The target is the DUF6973 domain-containing protein from Dokdonia, shown here perhaps as a single domain: MNVWAVVKSMDFKQLWSLFWLSARHPRFVIPTIRGTRKTVAICNKHYGKKQHLNGPENAFRHALWNMLIVHLSVRRGLPLQRSLAWAKRFTDLHEDFSPNAPLERAMDLHNNRVGRDLITSLCGQDEEQLVTQLLEMVPLSRKRTSLKEIQPCDTILVHLE
The starting binder is a nanobody, numbered straight along the chain: QVQLVETGGGLVQAGGSLRLSCVASGGLSGVVVVGWFRQAPGKERDFVAGILLRSNLTYYQDSVKGRFTISRDNAKNTVYLQMNSLKPEDTAVYYCKAVKRKSDNSYKLDEVWGRGTLVTVSS

The predicted pose of the binder on its target:
Amino acid sequence: MNVWAVVKSMDFKQLWSLFWLSARHPRFVIPTIRGTRKTVAICNKHYGKKQHLNGPENAFRHALWNMLIVHLSVRRGLPLQRSLAWAKRFTDLHEDFSPNAPLERAMDLHNNRVGRDLITSLCGQDEEQLVTQLLEMVPLSRKRTSLKEIQPCDTILVHLE
Amino acid sequence: QVQLVETGGGLVQAGGSLRLSCVASGGLSGVVVVGWFRQAPGKERDFVAGILLRSNLTYYQDSVKGRFTISRDNAKNTVYLQMNSLKPEDTAVYYCKAVKRKSDNSYKLDEVWGRGTLVTVSS
């Protein structure tokens, strides 16, 4: 992900929201940038452009993104619960900036949460182990075609195809 | 090469129990995920339960939580699906899926399906 291309595409409200969020939580900025860069690199290596469609590859990308933001924040000494809250706030803001249909948004929010739930279970593992565990979940992902099918209690990845 | 054979299907009355077995003839070495899927007549194959063999994390479809249990026996190279309190809606062909890493240095995954075993739940 090219940070400057994203910034250039944002309107004033989006830039103001991003600035204020970052200014209020400066210790999370570096782990978020590093987590995002690592997520892009891993997904480009494994999936290329498929990660930007609505398949299991996109589900993996959203979950990994949240996992790595939290993982790197905790490694910098930030508390786990605050790191989970930050990852949620930041990735929710990203989804608010995205021009997605309601079903696509619900899918992305769900997969973001699955990543945050999984890192809680796998706390203490290194990055390679975390990536491997998430890759193992991709073959179990479920296709969903409606908002009602995306359940808050589900713990597996979902996709639209 | 791993090959999967499902056993334990059959006809059972509602409220009854069955235990499905998925035997990996090439062994479970290198297998990282085993899942059970089912396909009811006229429907797409759907996830039922899964186990990540390295972490022992288990996952279930909401409609089977509390009734079905996935487990494994490494000595027998077998993954089980214990199905209790069966309902007519559980009638389907049940498939075992195993996911194996292609090599130690690869994120690439090979998927293998079993031939399936029919479960019929009568009212």
């Amino acid at each position: 992900m090219n940070v400057w291309a994203v910034v250039k595409s944002m309107d004033f409200k989006q830039l103001w929201s991003l600035f204020w969020l970052s200014a209020r939580h400066p210790r999370f900025v570096i782990p978020t940038i590093r987590g995002t860069r690592k997520t892009v690199a891993i997904c480009n290596k494994h999936y290329g452009k498929k990660q930007h469609l609505n398949g299991p590859e996109n589900a993996f990308r959203h979950a990994l993104w949240n996992m790595l933001i939290v993982h790197l924040s905790v490694r910098r000494g930030l508390p786990l619960q605050r790191s989970l809250a930050w990852a949620k706030r930041f990735t929710d803001l990203h989804e608010d900036f995205s021009p997605n249909a309601p079903l696509e948004r619900a899918m992305d929010l769900h997969n973001n949460r699955v990543g945050r739930d999984l890192i809680t279970s796998l706390c203490g593992q290194d990055e390679e182990q975390l990536v491997t565990q998430l890759l193992e979940m991709v073959p179990l992902s479920r296709k969903r075609t409606s908002l009602k099918e995306i359940q808050p209690c589900d713990t597996i990845l979902v996709h639209l195809e | 090469q791993v090959q999967l054979v499902e056993t334990g299907g059959g006809l059972v009355q509602a409220g009854g129990s069955l235990r499905l077995s998925c035997v990996a003839s090439g062994g479970l070495s290198g297998v990282v995920v085993v899942g059970w899927f089912r396909q009811a007549p006229g429907k797409e194959r759907d996830f039922v339960a899964g186990i990540l063999l390295r972490s022992n994390l288990t996952y279930y479809q909401d409609s089977v939580k509390g009734r079905f249990t996935i487990s494994r026996d490494n000595a027998k190279n077998t993954v089980y699906l214990q199905m209790n309190s069966l309902k007519p809606e559980d009638t389907a062909v049940y498939y075992c899926k195993a996911v194996k890493r292609k090599s130690d240095n690869s994120y690439k995954l090979d998927e293998v399906w079993g031939r399936g075993t029919l479960v019929t739940v009568s009212s």

Every structure and every outcome below is computed by a prediction model; nothing has been confirmed by experiment.

## Mutant 1: Arg54 to Thr, Ser55 to Tyr

Both residues sit in the binder's CDR2. Arg54 only grazes the target's Thr132, Gln133 and Glu136, while Ser55 hydrogen-bonds to Gln133. Where does this mutant stand relative to the best design so far?

Prediction: behind it, so the starting design stays. The model finds no reliable placement for either new side chain. Perhaps bulky Tyr crowds the spot where small Ser fits, though the paired substitutions can't be separated.

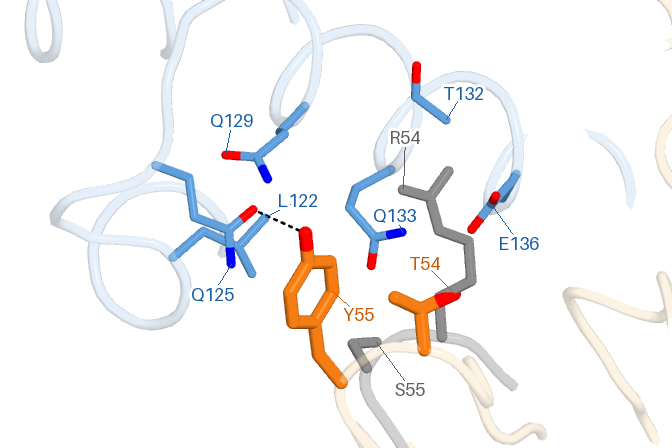
Arg54 to Thr and Ser55 to Tyr, with the old side chains gray, the new ones orange and the target's residues, including Gln133 and Glu136, blue. In every panel, a dashed line is a polar contact in that particular model; the text counts only contacts that most of the models share.

## Mutant 2: Val32 to His, Tyr107 to Lys

Val32, in CDR1, packs against the target's Glu136. Tyr107, in CDR3, rests on His46 and Leu135. Are these substitutions likely to hurt the interaction?

Prediction: yes, badly. The best design so far is unchanged. Neither new residue gets a trustworthy position. Lys107 would put a positive charge where an aromatic ring covered greasy Leu135, a likely but unproven cause.

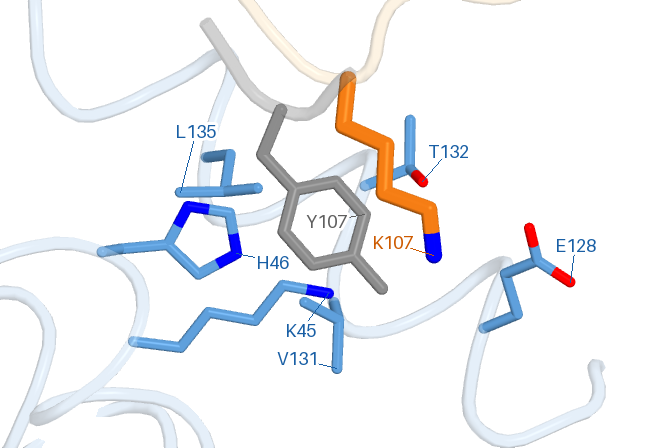
Tyr107 to Lys, beside the target's His46 and Leu135.

## Mutant 3: Val32 to Ser, Tyr107 to Gly

The same two binder positions change again, from the same starting contacts: Val32 on Glu136, Tyr107 on His46 and Leu135. What is the binding consequence?

Prediction: reduced binding, and neither substitution is kept. The modelled pose is again too uncertain to read contacts from. Both replacements are smaller and offer less surface for packing, which may be the reason.

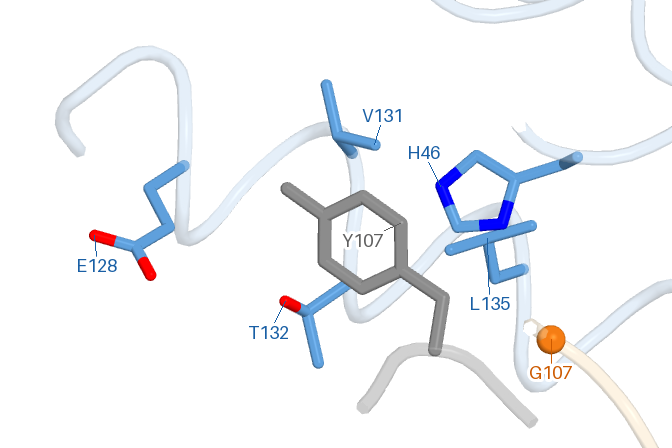
Tyr107 to Gly, beside the target's His46 and Leu135.

## Mutant 4: Val33 to Arg, Tyr59 to Trp

Val33, in CDR1, packs on the target's Glu136 and Leu140. Tyr59, in CDR2, packs on Met137, Thr155 and Ile156. Real talk: is this pair bad news for binding?

Prediction: yes, binding suffers heavily, and the best design so far stands. No dependable pose emerges. Arg33 is long and charged where compact Val met Leu140, so a poor fit there is plausible; the share due to Trp59 is unknown.

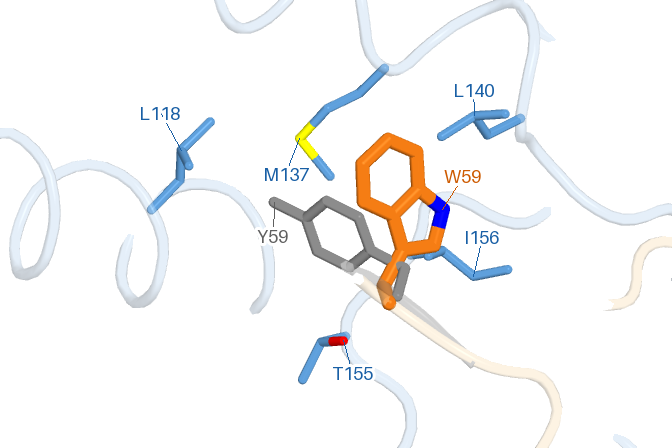
Tyr59 to Trp, laid onto the earlier design's pose near the target's Met137, Thr155 and Ile156.

## Mutant 5: Arg54 to Tyr, Tyr59 to Ala

Arg54 makes only slight contact with the target's Thr132, Gln133 and Glu136, whereas Tyr59 packs on Met137, Thr155 and Ile156. Suppose both substitutions were present: would this become a poorer binder?

Prediction: yes, a much poorer one, so neither is carried forward. The model can't place the new residues with confidence. Ala59 is too short to replace the contact surface of Tyr, which probably contributes.

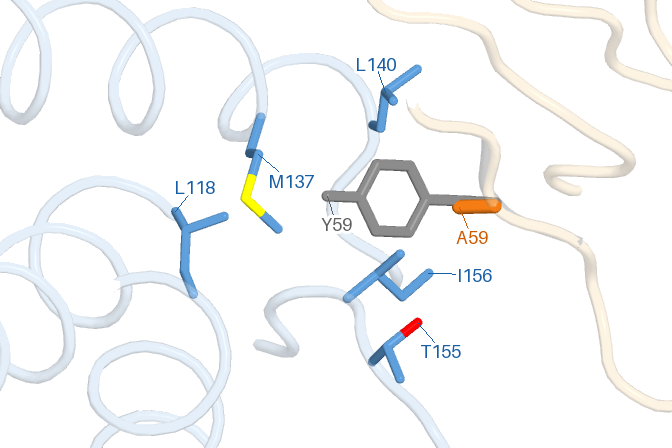
Tyr59 to Ala, laid onto the earlier design's pose near the target's Met137, Thr155 and Ile156.

## Mutant 6: Leu57 to Phe, Tyr107 to Gln

Leu57, in CDR2, just reaches the target's Leu118. Tyr107 packs on His46 and Leu135. What is the binding outcome?

Prediction: an improvement, and both substitutions carry forward. Phe57 now packs on Leu118 and Ser121, while Gln107 keeps only a faint touch on Leu135. The binder's Phe37 also gains packing on Leu140 and Arg142. The larger aromatic ring at 57 may outweigh what is lost at 107, but the two were not tested apart.

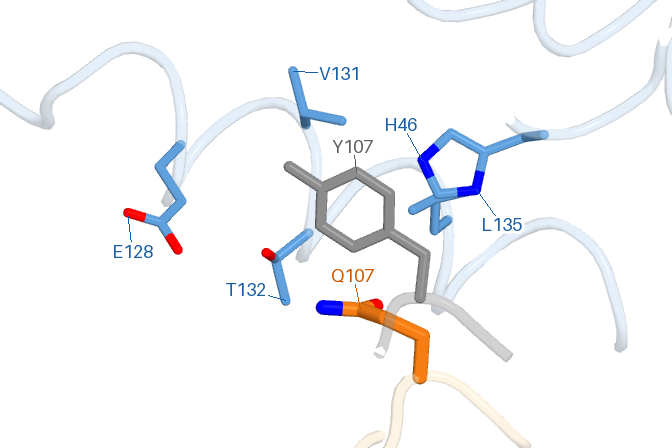
Tyr107 to Gln, beside the target's His46 and Leu135.

## Mutant 7: Ser55 to Met

This single substitution replaces Ser55, whose hydrogen bond to the target's Gln133 is still in place. Where does the mutant stand against the best design so far?

Prediction: far behind it, and Ser55 stays. The pose becomes unreliable. Met can't replace the hydrogen bond of the Ser hydroxyl and is bulkier too, so either change could be responsible.

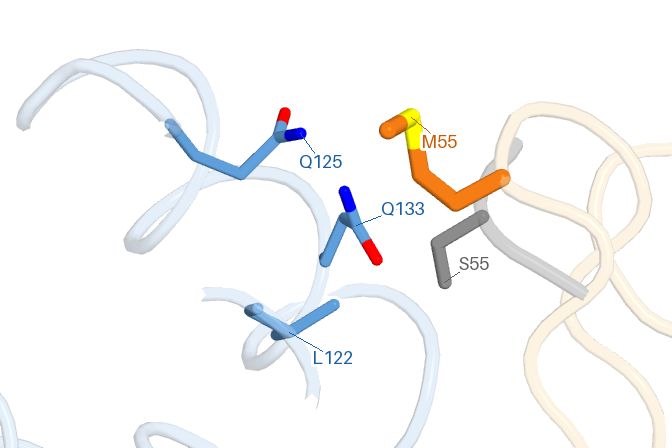
Ser55 to Met, beside the target's Gln133 and Leu122.

## Mutant 8: Val33 to His, Ser55 to Leu

Val33 currently packs on the target's Leu140, and Ser55 hydrogen-bonds to Gln133. Could these substitutions hurt the interaction?

Prediction: yes, severely; the best design so far is kept. Neither new residue is placed with confidence. Leu55, like Met before it, lacks the hydroxyl needed for the Gln133 bond, though His33 may share the blame.

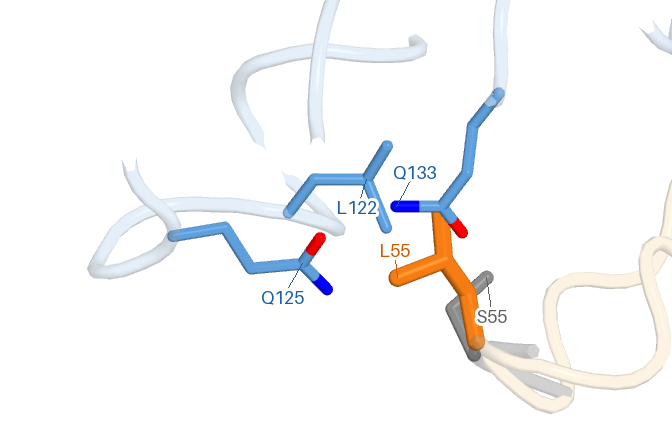
Ser55 to Leu, laid onto the earlier design's pose near the target's Gln133 and Leu122.

## Mutant 9: Gln107 to Gly, Leu109 to Phe

Both residues lie in CDR3. Gln107 hardly meets the target's Leu135, and Leu109 packs on Pro139. Summarise the consequence for binding.

Prediction: enhanced binding, with both substitutions kept. Phe109 spreads over Leu135, Glu136 and Pro139, while Gly107 has no lasting contact. The broader aromatic surface at 109 is a reasonable explanation, although the pair was tested only together.

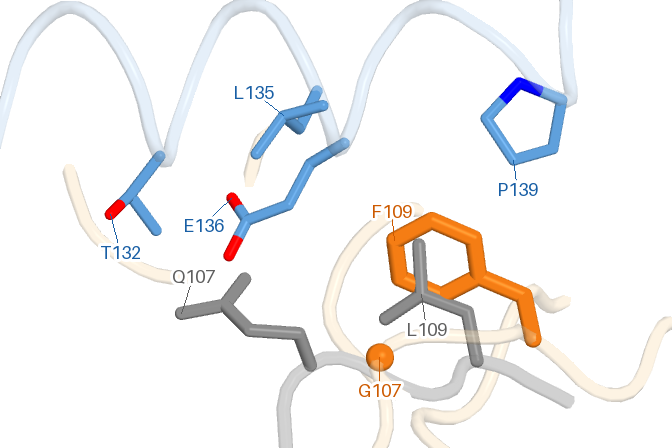
Gln107 to Gly and Leu109 to Phe, with the target's Leu135, Glu136 and Pro139.

## Mutant 10: Val32 to Trp, Tyr59 to Lys

Val32 packs on the target's Glu136, and Tyr59 on Met137 and Thr155. Real talk: is this bad news?

Prediction: yes, very bad, and the best design so far doesn't change. The model offers no firm pose. Lys59 trades an aromatic ring for a charged chain beside greasy Met137, which may weaken the packing; the effect of Trp32 can't be told apart.

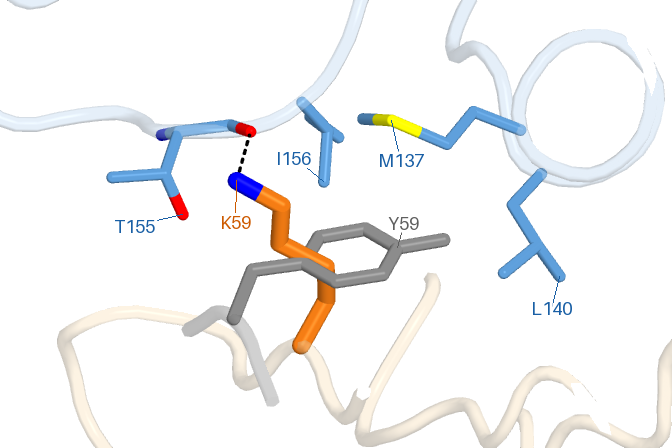
Tyr59 to Lys, beside the target's Met137 and Thr155.

## Mutant 11: Val99 to Ala

Val99, in CDR3, packs on the target's Pro139. Suppose Ala took its place: would the binder be poorer?

Prediction: no, a better one, and Ala99 carries forward. It still packs on Pro139. Val33 gains contact with Glu136 and Pro139, and Phe47 with Leu140, although Arg54, Tyr59 and Asp62 each lose a contact. The smaller side chain perhaps lets its neighbors settle closer.

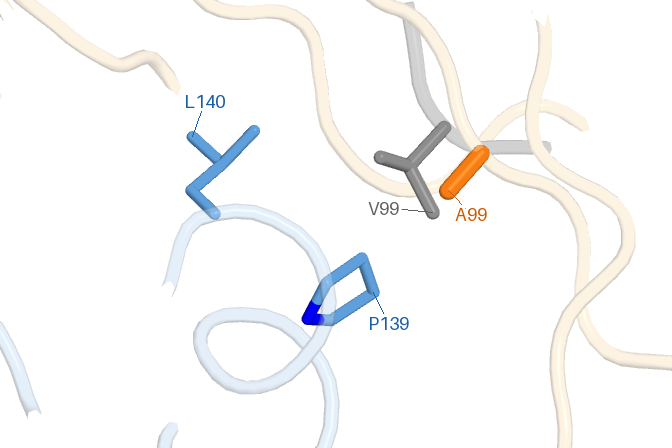
Val99 to Ala, beside the target's Pro139 and Leu140.

## Mutant 12: Val33 to Ser, Asn56 to Gly

Val33 now packs on the target's Glu136, Pro139 and Leu140. Asn56, in CDR2, has no steady contact. What is the binding outcome?

Prediction: a reduction, so both original residues stay. Ser33 hydrogen-bonds to the backbone of Glu136 and still meets Leu140, but loses Pro139. Gly56 touches nothing steadily either. The polar bond may not repay the lost greasy packing.

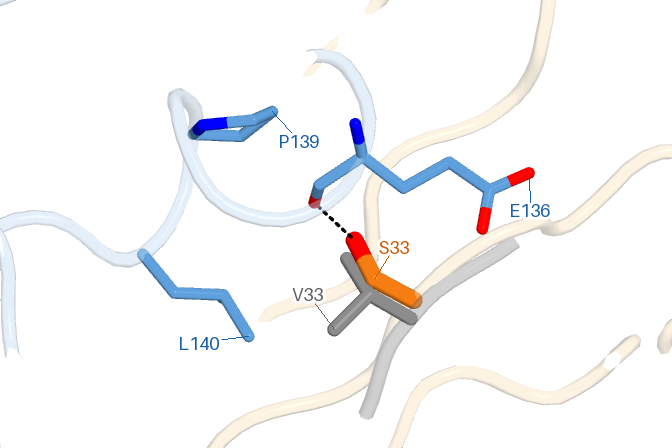
Val33 to Ser, beside the target's Glu136, Pro139 and Leu140.

## Mutant 13: Val32 to Ala, Lys108 to Glu

Val32 packs on the target's Glu136, while Lys108, in CDR3, has no steady partner. Where does this mutant stand against the best design so far?

Prediction: about level, so the best design so far is retained. Ala32 still packs on Glu136, and Glu108 forms a salt bridge with the target's Lys50. That opposite-charge pairing seems to add little overall, or its benefit is offset elsewhere.

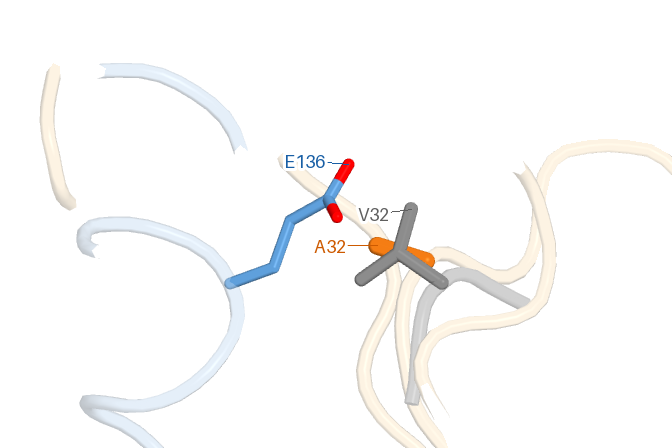
Val32 to Ala, beside the target's Glu136.

## Mutant 14: Tyr59 to His, Gly107 to Tyr

Tyr59 packs on the target's Met137 and Ile156. Gly107 only brushes His46, Tyr47 and Leu135. Is this pair likely to hurt the interaction?

Prediction: no, it should help, and both substitutions carry forward. His59 packs on Met137 and Thr155 and hydrogen-bonds to Thr155's side chain and backbone. Tyr107 packs on Ile42, His46, Tyr47, Phe60 and Leu135. Polar bonding at one site and aromatic packing at the other plausibly both help, but their shares are unknown.

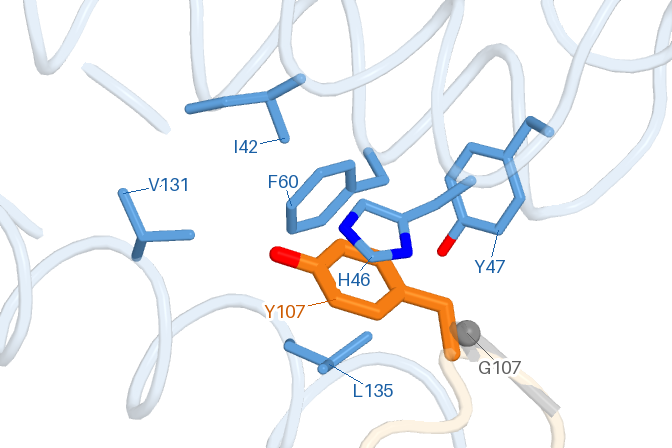
Gly107 to Tyr, among the target's Ile42, His46, Tyr47, Phe60 and Leu135.

## Mutant 15: Val32 to Leu, Glu111 to Met

Val32 packs on the target's Glu136, and Glu111, in CDR3, lies at the edge of Pro139. Summarise the consequence for binding.

Prediction: greatly reduced binding; neither substitution is kept. Yet Leu32 still packs on Glu136 and Met111 now packs on Pro139. Val33 loses Glu136, and His59 loses its bond to Thr155's backbone. These modest shifts don't explain so large a drop.

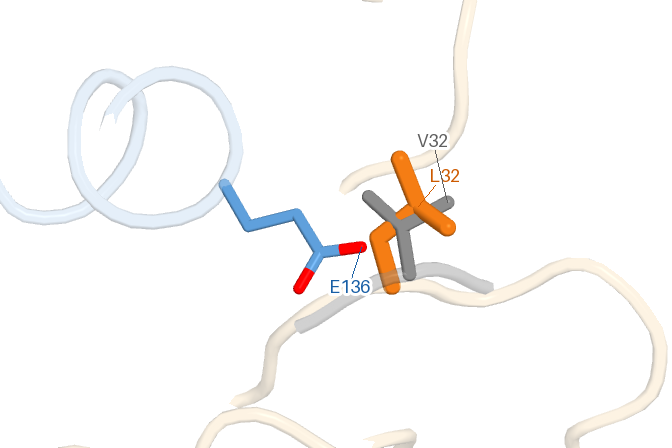
Val32 to Leu, beside the target's Glu136.

## Mutant 16: Val33 to Leu

Val33 packs on the target's Glu136, Pro139 and Leu140. Real talk: does adding one carbon to this side chain spell trouble?

Prediction: yes, binding suffers heavily, and Val33 remains. Leu33 keeps Pro139 and Leu140 but loses Glu136, even as Arg54 gains a salt bridge with that same Glu136. The extra bulk may fit poorly at this spot.

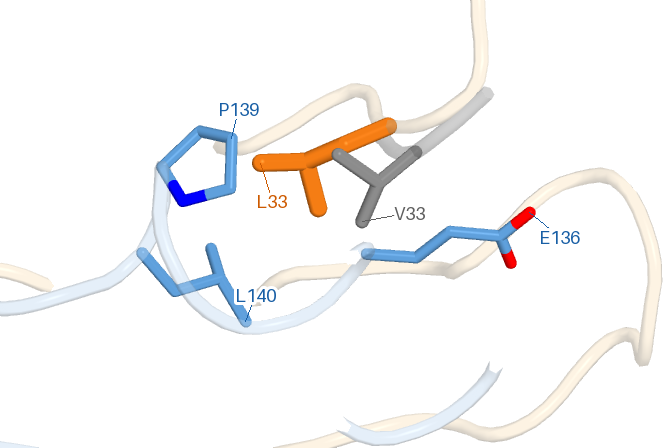
Val33 to Leu, beside the target's Glu136, Pro139 and Leu140.

## Mutant 17: Leu52 to Arg, Tyr107 to Phe

Leu52, in CDR2, packs on the target's Gln133, Glu136 and Met137. Tyr107 packs on Ile42, His46, Tyr47, Phe60 and Leu135. With both substitutions present, would the binder be poorer?

Prediction: yes, far poorer, so both are dropped. Arg52 keeps its neighbors and adds hydrogen bonds to Gln133, and Phe107 keeps its packing and adds Val131. Val33 loses Glu136 and Phe57 loses Leu118, but the contacts alone don't account for the size of the fall.

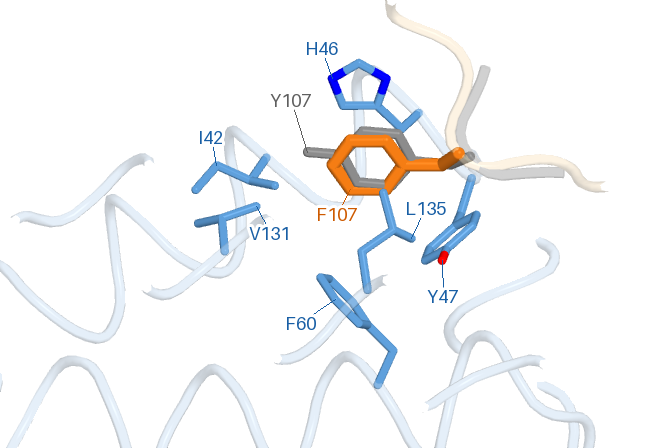
Tyr107 to Phe, among the target's Ile42, His46, Tyr47, Phe60, Val131 and Leu135.

## Mutant 18: Gly35 to Trp, Phe109 to Val

Gly35, in CDR1, barely meets the target's Leu140, while Phe109 packs on Leu135 and Pro139. What is the binding outcome?

Prediction: a large reduction, and the best design so far is unchanged. No credible pose remains. Trp35 is vastly bigger than Gly and Val109 gives up an aromatic ring; either could be the cause.

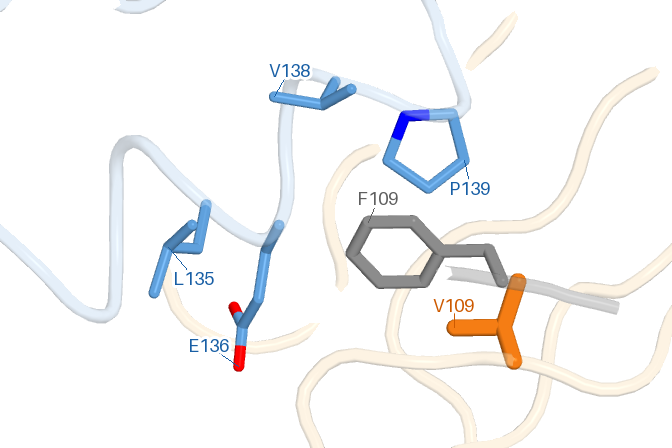
Phe109 to Val, beside the target's Leu135 and Pro139.

## What this target wants from a binder

The best design overall is the mutant with His59 and Tyr107, predicted to bind far better than the start: QVQLVETGGGLVQAGGSLRLSCVASGGLSGVVVVGWFRQAPGKERDFVAGILLRSNFTHYQDSVKGRFTISRDNAKNTVYLQMNSLKPEDTAVYYCKAAKRKSDNSYKFDEVWGRGTLVTVSS

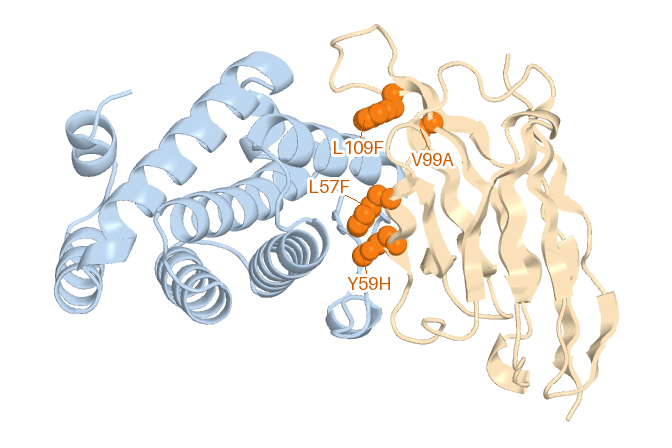
The whole complex, target pale blue and binder pale orange, with side chains that differ from the start as orange spheres.

It differs from the start by Phe57, His59, Ala99 and Phe109; Tyr107 is the original residue restored.

The predictions favor a compact, greasy center. Val33 meets Glu136, Pro139 and Leu140, and Leu alone in its place is computed to be much worse; Arg, His and Ser also fall short, though in pairs. Ala99 is the clearest gain, suggesting a small residue against Pro139. Ser55 should stay small and able to hydrogen-bond to Gln133: Met alone fails badly.

Around that center, the predictions favor aromatic rings at 57, toward Leu118, and at 109, over Leu135 and Pro139. Tyr107 suits the pocket around His46 and Phe60, and His59 suits Thr155. All four come from paired substitutions, so confidence is lower. Position 107 also tolerated Gln and Gly when other changes came along.

What to avoid, on these predictions, is bulk at 33 or 55 and loss of the ring at 109. New contacts alone are no guarantee: the salt bridge to Lys50 came with no net gain, and added hydrogen bonds to Gln133 came with a large loss.